# Side-chain changes in a nanobody designed against a YgiT-family protein

An aspartate set among the leucines of a helix marked the site examined here. The target was a putative zinc finger/helix-turn-helix protein of the YgiT family from Eubacteriales, or possibly one domain of it, and the binder was a nanobody. All structures and outcomes were computed from models of the interface, and none was measured.

Target sequence: MRKITFDKNLRNLRKMYGMSMSDLGKIINVSKQSISKYENGCYPSFHIVTSIAEYFNYSLDDLVYGDIESDPDKDSLKFLNFLDQKLDVLKKEVNLFNKEINLKIDDAKREIFKSVEIKDTNSK

Starting nanobody: QVQLQESGGGLVQPGGSLRLSCIASGRTSSIGAMGWFRQVPGKERTFVSGIGWSTGTTYYVNSVKGRFTISRDRAKNTVYLQMNSLKPEDTAVYYCAAFDSYTNEEYWGQGTQVTVSS

Modelled complex:
Amino acid sequence: MRKITFDKNLRNLRKMYGMSMSDLGKIINVSKQSISKYENGCYPSFHIVTSIAEYFNYSLDDLVYGDIESDPDKDSLKFLNFLDQKLDVLKKEVNLFNKEINLKIDDAKREIFKSVEIKDTNSK
Amino acid sequence: QVQLQESGGGLVQPGGSLRLSCIASGRTSSIGAMGWFRQVPGKERTFVSGIGWSTGTTYYVNSVKGRFTISRDRAKNTVYLQMNSLKPEDTAVYYCAAFDSYTNEEYWGQGTQVTVSS
């Protein structure tokens, strides 16, 4: 029977990415206390395990049975790829938000310019 | 499969500079990060610097910060390491590595020797 190392792996992943237990709990919608329990041998439900695996881009096999070390030098490119993907998503979200704001600004300018346009035509 | 080819190693005096290049070929469409590792005989290979392929986010170990600069050319599938202010402790075989975000596998080059000596 393979040894389950999930609790150690979760702790090491959290530390590798510089996250508090509260930070990770917010990401996967569990309490800080739940994260503490998971890191100390209380195994979460399957959907929580899969959420963690998906967030960190790990296979379930590696997360549950693997040997994930907290040394960033060993997994440096995997960590950098993870960070790059999250940053790329954030950049796209910011760009979409900026487009929405600019559309609202353009709408407001059109209403203001309707009023100014009437005045400007009369002052000619 | 991704193949990596390093170039630019050599012999240089302390305080000198070298620029390493690494070209990726093969199935490169899912490369998510590339970087450089180095190995001194009898020791484990250690990370030096990396760059995220989409955003260009960079990372450096403390011993090379301010001296080494990593960059990439996505059109050429090439990563570069500009090494300035070289020290004898930078002497090592430098390996290029690529991380494939689809397969979660790392691919390695053959290495290029960098020697910093008087």

Residues were numbered sequentially along each chain, without an antibody numbering scheme. At the start, the binder's CDR2 residues S54 and T55 hydrogen-bonded to that aspartate, target D84. Framework residues F37 and F47 lay against target L77 and D73/S76, respectively, and CDR3 reached target N57, L77, K78 and N81. Every change below was made in the binder, on the running best.

## 1. G32N/G50K

G32N/G50K merited a look because it was predicted to impair binding severely. In the binder, G32 (CDR1) had grazed target N81 and D84, and G50 (CDR2) target L77 and L80. The mutant could not be docked reliably, so its contacts were unknown. A charged lysine may have been a poor neighbour for those leucines.

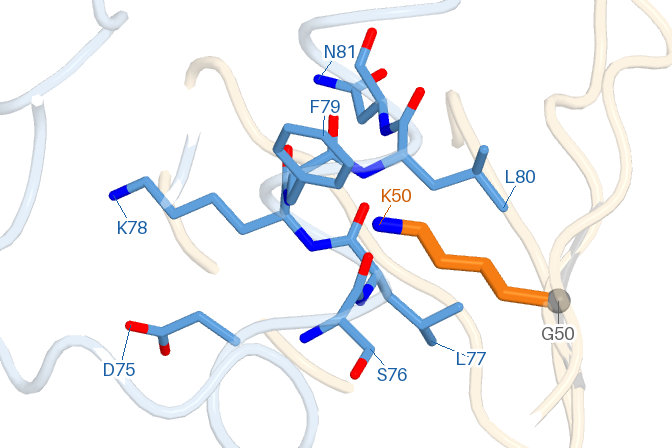
G50K, laid onto the earlier pose near target L77 and L80, with the old side chain gray, the new one orange and target residues blue. These views use one predicted model apiece and draw its polar contacts as dashes; a bond that most other predictions lack is treated as absent in the text.

## 2. S30R/T55S/T57S

Introducing S30R/T55S/T57S lowered the predicted affinity. Binder S30 (CDR1) had made no steady contact, but T55 had packed against target D84, L87 and D88, and T57 against L87. No dependable pose emerged. Serine keeps threonine's hydroxyl but lacks its methyl, so the loss of nonpolar surface beside the target leucine may have mattered.

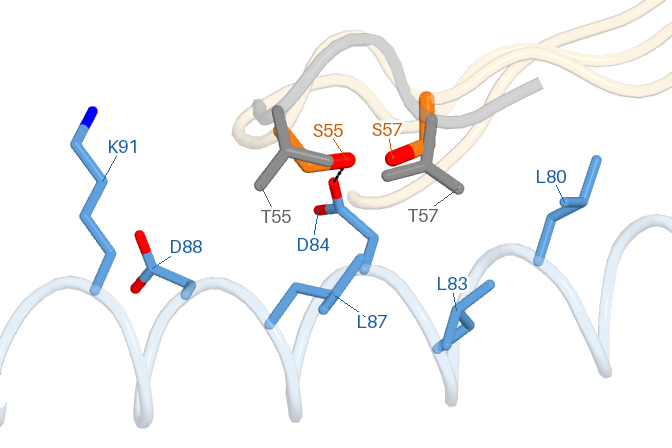
T55S and T57S beside target D84, L87 and D88.

## 3. T55K/T57A

The T55K/T57A mutant was predicted to bind far less tightly than the running best. Its placement was uncertain. Lysine might have complemented target D84 and D88, but it removed the threonine hydroxyl that had bonded to D84, while alanine offered less surface to target L87.

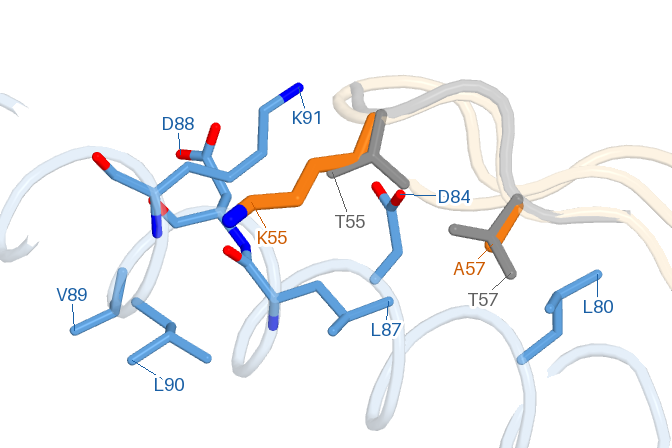
T55K and T57A, laid onto the earlier pose near target D84, L87 and D88.

## 4. S54R/T57I

S54R/T57I improved predicted binding. Binder S54 had hydrogen-bonded to target D88. Arginine gave up that bond but kept the backbone bond to target D84, formed a salt bridge with it, bonded to N81 and lay along Q85 and D88. Binder I57 retained the contact with target L87 and also reached D84. A long cation and a larger hydrophobe plausibly suited this acidic, leucine-rich surface, and both were carried forward.

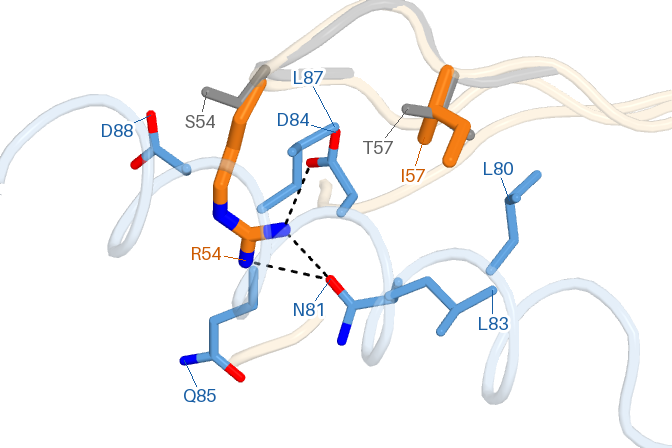
S54R and T57I against target N81, D84, Q85, L87 and D88.

## 5. A33T/S101K/Y102R

Predicted affinity following A33T/S101K/Y102R turned out much lower. Binder A33 (CDR1) had nestled against target L77 and N81. In CDR3, S101 had only brushed target N81, and Y102 had no lasting contact. Branched threonine may have crowded the alanine's space, although no reliable pose was available to show this.

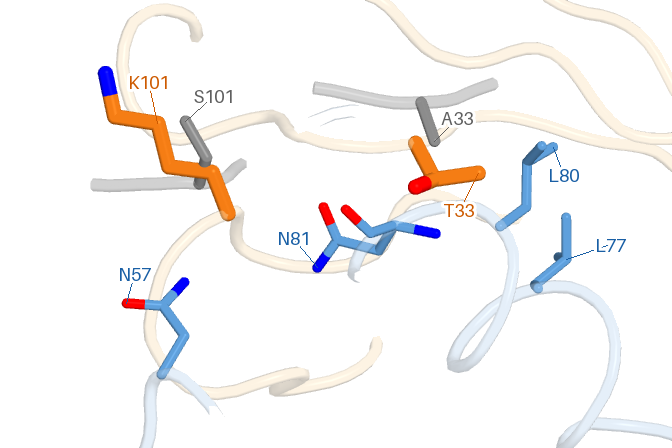
A33T and S101K near target N57, L77 and N81.

## 6. A33Q/T55N/F99S

A33Q/T55N/F99S was of interest because it greatly impaired modelled binding. All of the replaced residues had packed against the target, including F99 (CDR3), which had covered target L77, K78 and N81. The mutant found no settled position. Polar replacements probably matched the target's leucines poorly.

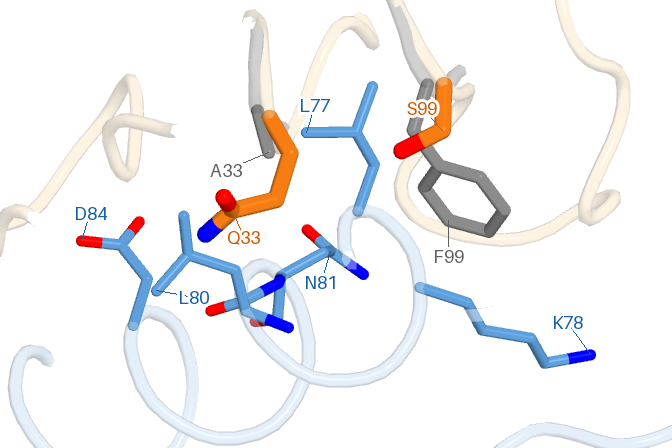
A33Q and F99S, laid onto the earlier pose near target L77, K78 and N81.

## 7. G35S/G50D/G56A

Introducing G35S/G50D/G56A sharply lowered the computed affinity. These binder glycines had made only glancing contacts: G35 (CDR1) with target L77, G50 with L77 and L80, and G56 (CDR2) with D84. No trustworthy complex resulted. Both charges tried at position 50 had now accompanied large losses, suggesting little tolerance for charge or bulk there.

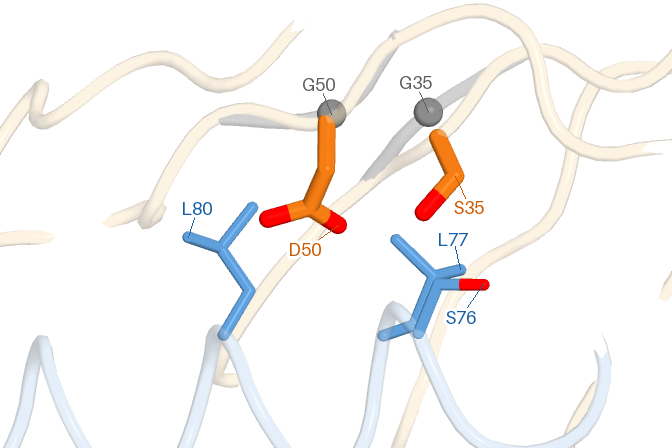
G50D and G35S, laid onto the earlier pose near target S76, L77 and L80.

## 8. A33I/R54N/S101A

The A33I/R54N/S101A mutant was expected to bind much less tightly than the running best. Its pose was unresolved. Asparagine could not reproduce the salt bridge from binder R54 to target D84. Isoleucine, although nonpolar, fared like the other enlargements of binder A33, which suggested limited room beside target L77 and N81.

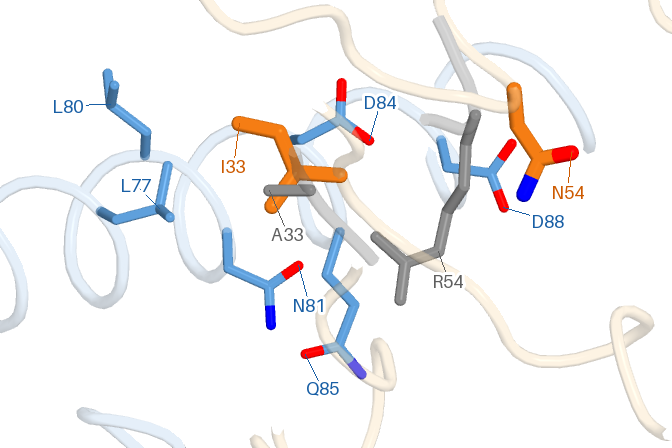
R54N and A33I near target L77, N81, D84 and D88.

## 9. R54K/T55N/I57V

R54K/T55N/I57V greatly weakened predicted binding. The changes looked conservative, but together they altered the main CDR2 side chains facing target D84, L87 and D88, and the model gave no convincing pose. Asparagine at 55 and valine at 57 may have left target L87 less well covered.

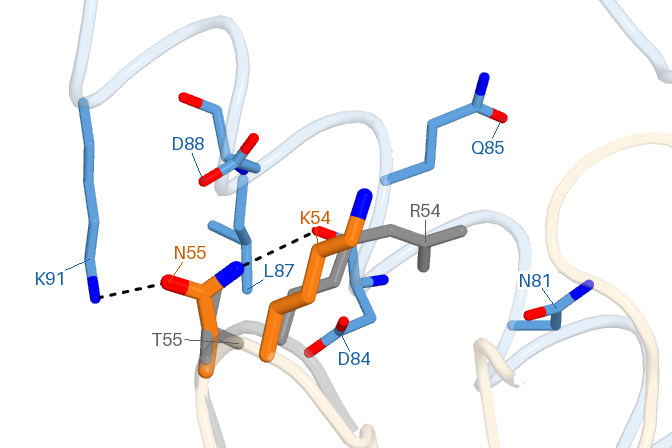
T55N and R54K near target D84, L87 and D88.

## 10. M34V/Y59A/A97V

Computed affinity following M34V/Y59A/A97V was essentially unchanged. Binder positions 34 (CDR1) and 59 (CDR2) still only skimmed target L77 and L80, respectively, while V97 (CDR3) now packed against L77. Binder A33 gained contacts with target L80 and N81, but R54 lost its hold on N81 and Q85. Gains and losses may have cancelled, and the changes were not kept.

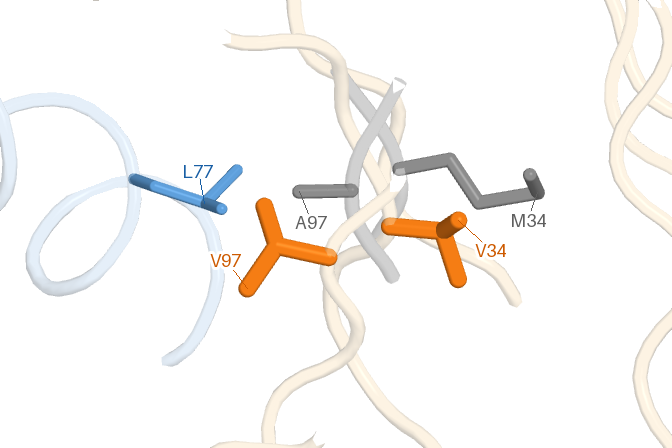
A97V and M34V beside target L77.

## 11. G32L/I51L/S101N

G32L/I51L/S101N deserved attention because it was predicted to impair binding substantially. The old contacts were all slight: binder G32 with target N81 and D84, I51 (CDR2) with L80, and S101 with N81. With no credible new pose, they explained little. Both replacements of G32 had accompanied large losses, perhaps because the loop needed glycine's small size or flexibility.

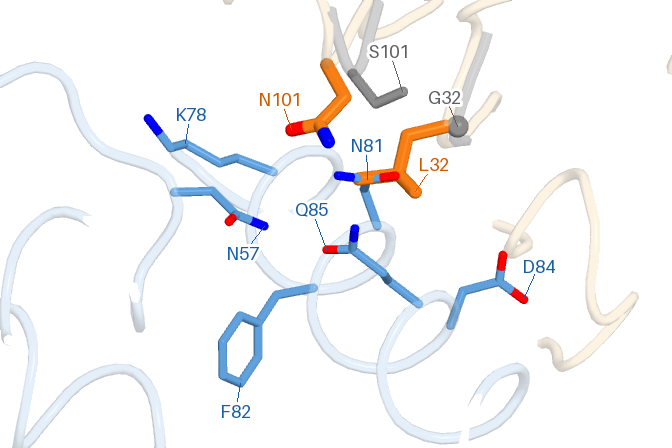
S101N and G32L, laid onto the earlier pose near target N81, D84 and Q85.

## 12. R54A/T55R/A98Y

Introducing R54A/T55R/A98Y reduced the predicted affinity. Binder A54 kept only the backbone bond to target D84. Binder R55 formed a salt bridge with target D88, but lost threonine's side-chain bond to D84 and came close to the like-charged K91. Position 98 (CDR3) remained marginal to target L77. Moving the cation along the loop apparently cost more than it returned.

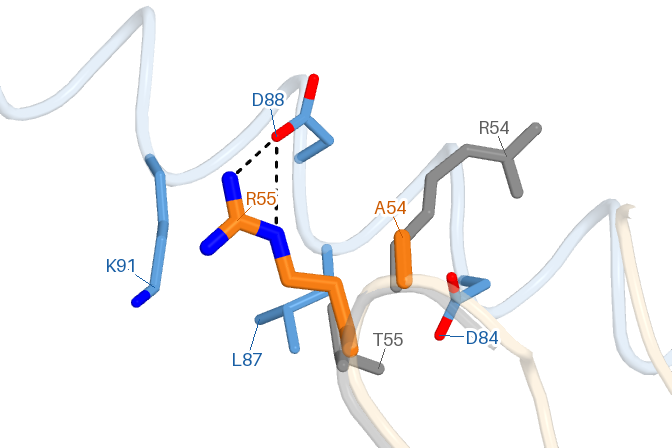
T55R and R54A near target D84, D88 and K91, with the old binder laid onto the new pose.

## 13. T55L/F99V/Y102R

The T55L/F99V/Y102R mutant was predicted to bind far more tightly than the running best. Binder L55 lost the hydroxyl bond to target D84 but kept the backbone bond and the packing against D84, L87 and D88. Binder V99 still covered target L77 and N81, though no longer K78, and R102 made a main-chain hydrogen bond with target Y58.

Binder F47, I57 and Y59 gained packing against target L77, L83 and L80, respectively, while R54 lost its salt bridge and its bond to N81. Better leucine coverage and the new CDR3 anchor may have outweighed these losses. No single change could be credited, and all were carried forward.

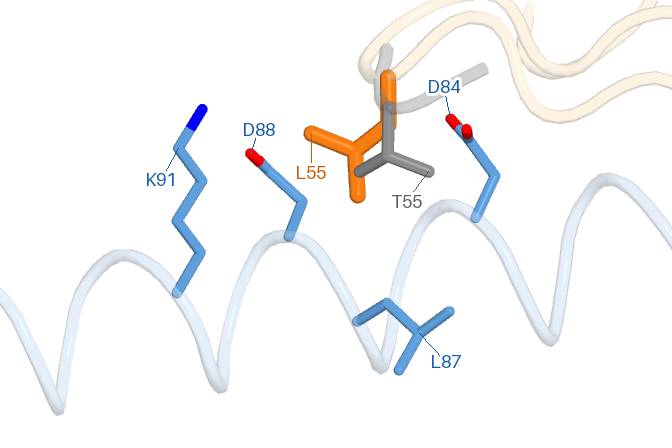
T55L against target D84, L87, D88 and K91.

## 14. I51F/R54K/S101A

I51F/R54K/S101A had no appreciable effect on predicted binding. Binder K54 gained a salt bridge with target D88 but approached K92, a possibly offsetting repulsion. Binder F51 remained at the fringe of target L80, and A101 preserved the backbone bonds that serine had been making to N81 and Q85. The running best was retained.

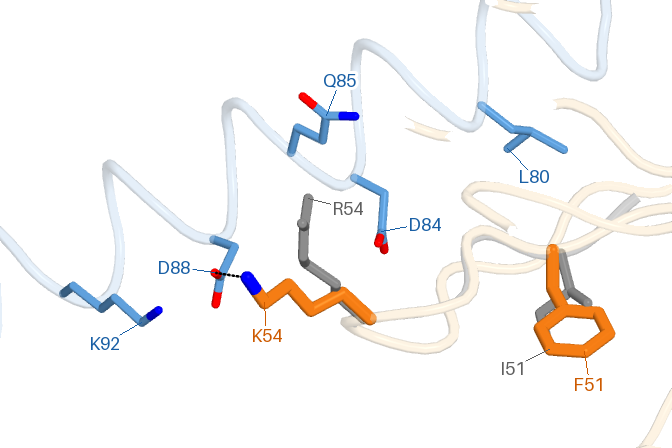
R54K and I51F near target L80, D84, D88 and K92.

## 15. M34R/R54Y/D100E

Modelled affinity following M34R/R54Y/D100E turned out lower. Binder Y54 packed more broadly than arginine had, across target D84, Q85 and D88, but brought no positive charge. In CDR3, E100 lost the backbone bond that D100 had made to target N81, and position 34 still hardly met L77. The lost charge or bond may have outweighed the added packing.

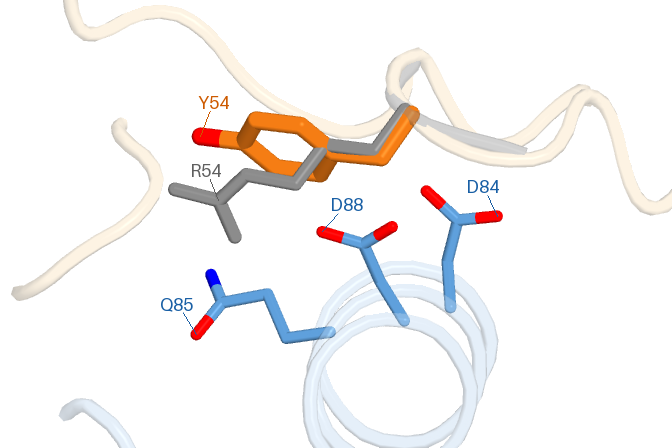
R54Y against target D84, Q85 and D88.

## 16. R54S/L55S/V99P

R54S/L55S/V99P warranted a look because it strongly impaired computed binding. The mutant lacked a reliable pose. The serines removed most of the side-chain bulk that had met target D84, L87 and D88, and proline may have distorted CDR3 where valine had rested on target L77 and N81.

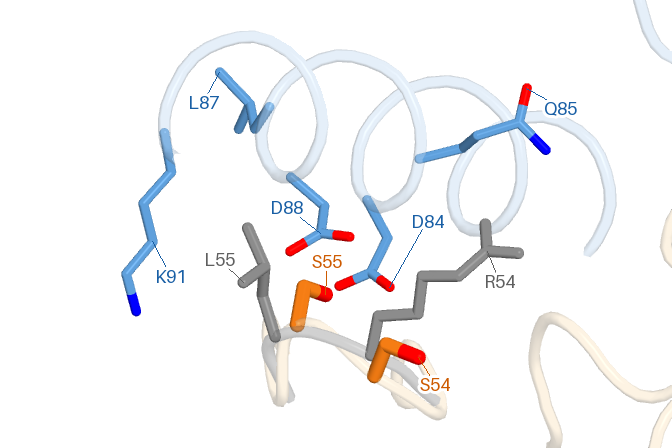
L55S and R54S, laid onto the earlier pose near target D84, L87 and D88.

## 17. I51W/S101K/E105Y

Introducing I51W/S101K/E105Y raised the predicted affinity. Binder W51 still only grazed target L80, K101 kept the backbone bond to N81 but lost that to Q85, and position 105 (CDR3) had no steady contact before or after. These contacts did not explain the gain.

The effect may have been indirect, since binder R54 regained hydrogen bonding to target N81 and A33 packed against L80, although L55 and Y59 lost packing on D84 and L80, respectively. The changes were kept.

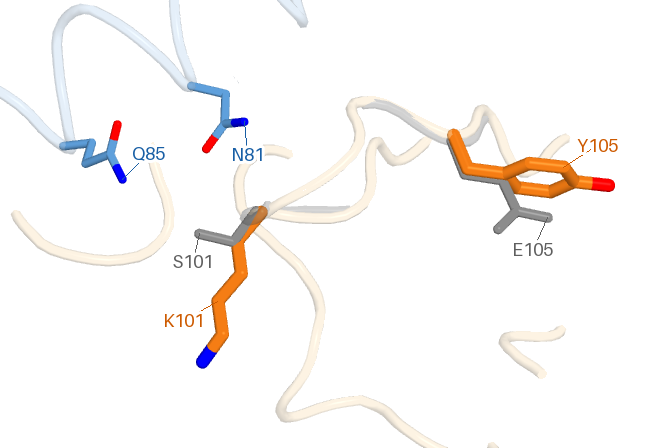
S101K and E105Y, shown with target N81 and Q85.

## The final design and what the target favored

The best design overall carried I51W/S54R/T55L/T57I/F99V/S101K/Y102R/E105Y. It had a confidently modelled interface and was predicted to bind far better than the starting nanobody.

Final nanobody: QVQLQESGGGLVQPGGSLRLSCIASGRTSSIGAMGWFRQVPGKERTFVSGWGWRLGITYYVNSVKGRFTISRDRAKNTVYLQMNSLKPEDTAVYYCAAVDKRTNYEYWGQGTQVTVSS

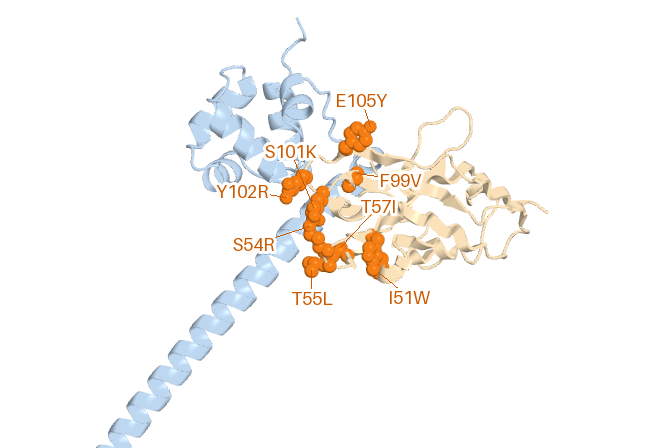
The whole final complex, with the target pale blue, the binder pale orange and side chains that differ from the start as orange spheres.

The predictions favored nonpolar cover for the target's leucines: binder L55 and I57 over target L87, and A33, F37, F47 and V99 around L77 and L80. They favored a long cation at binder position 54, facing target D84 and D88. Arginine there formed a salt bridge with D84 in the final model, and lysine was tolerated in one combination.

Backbone bonds tied binder positions 54 and 55 to target D84, 100 and 101 to N81, and 102 and 104 to the target loop at Y58 and N57. The side chain of binder N104 also bonded to target N81. Binder E44 and E106 supplied acidic partners for target K74 and K78.

The predictions disfavored enlarging binder G32 or A33, placing charge at G50, putting polar or charged residues at 55, shrinking 57, and using serine or proline at 99. These preferences remained inferences, because every mutant combined several changes. S101K and Y102R, for example, appeared both in a mutant with a large predicted loss and in the final design.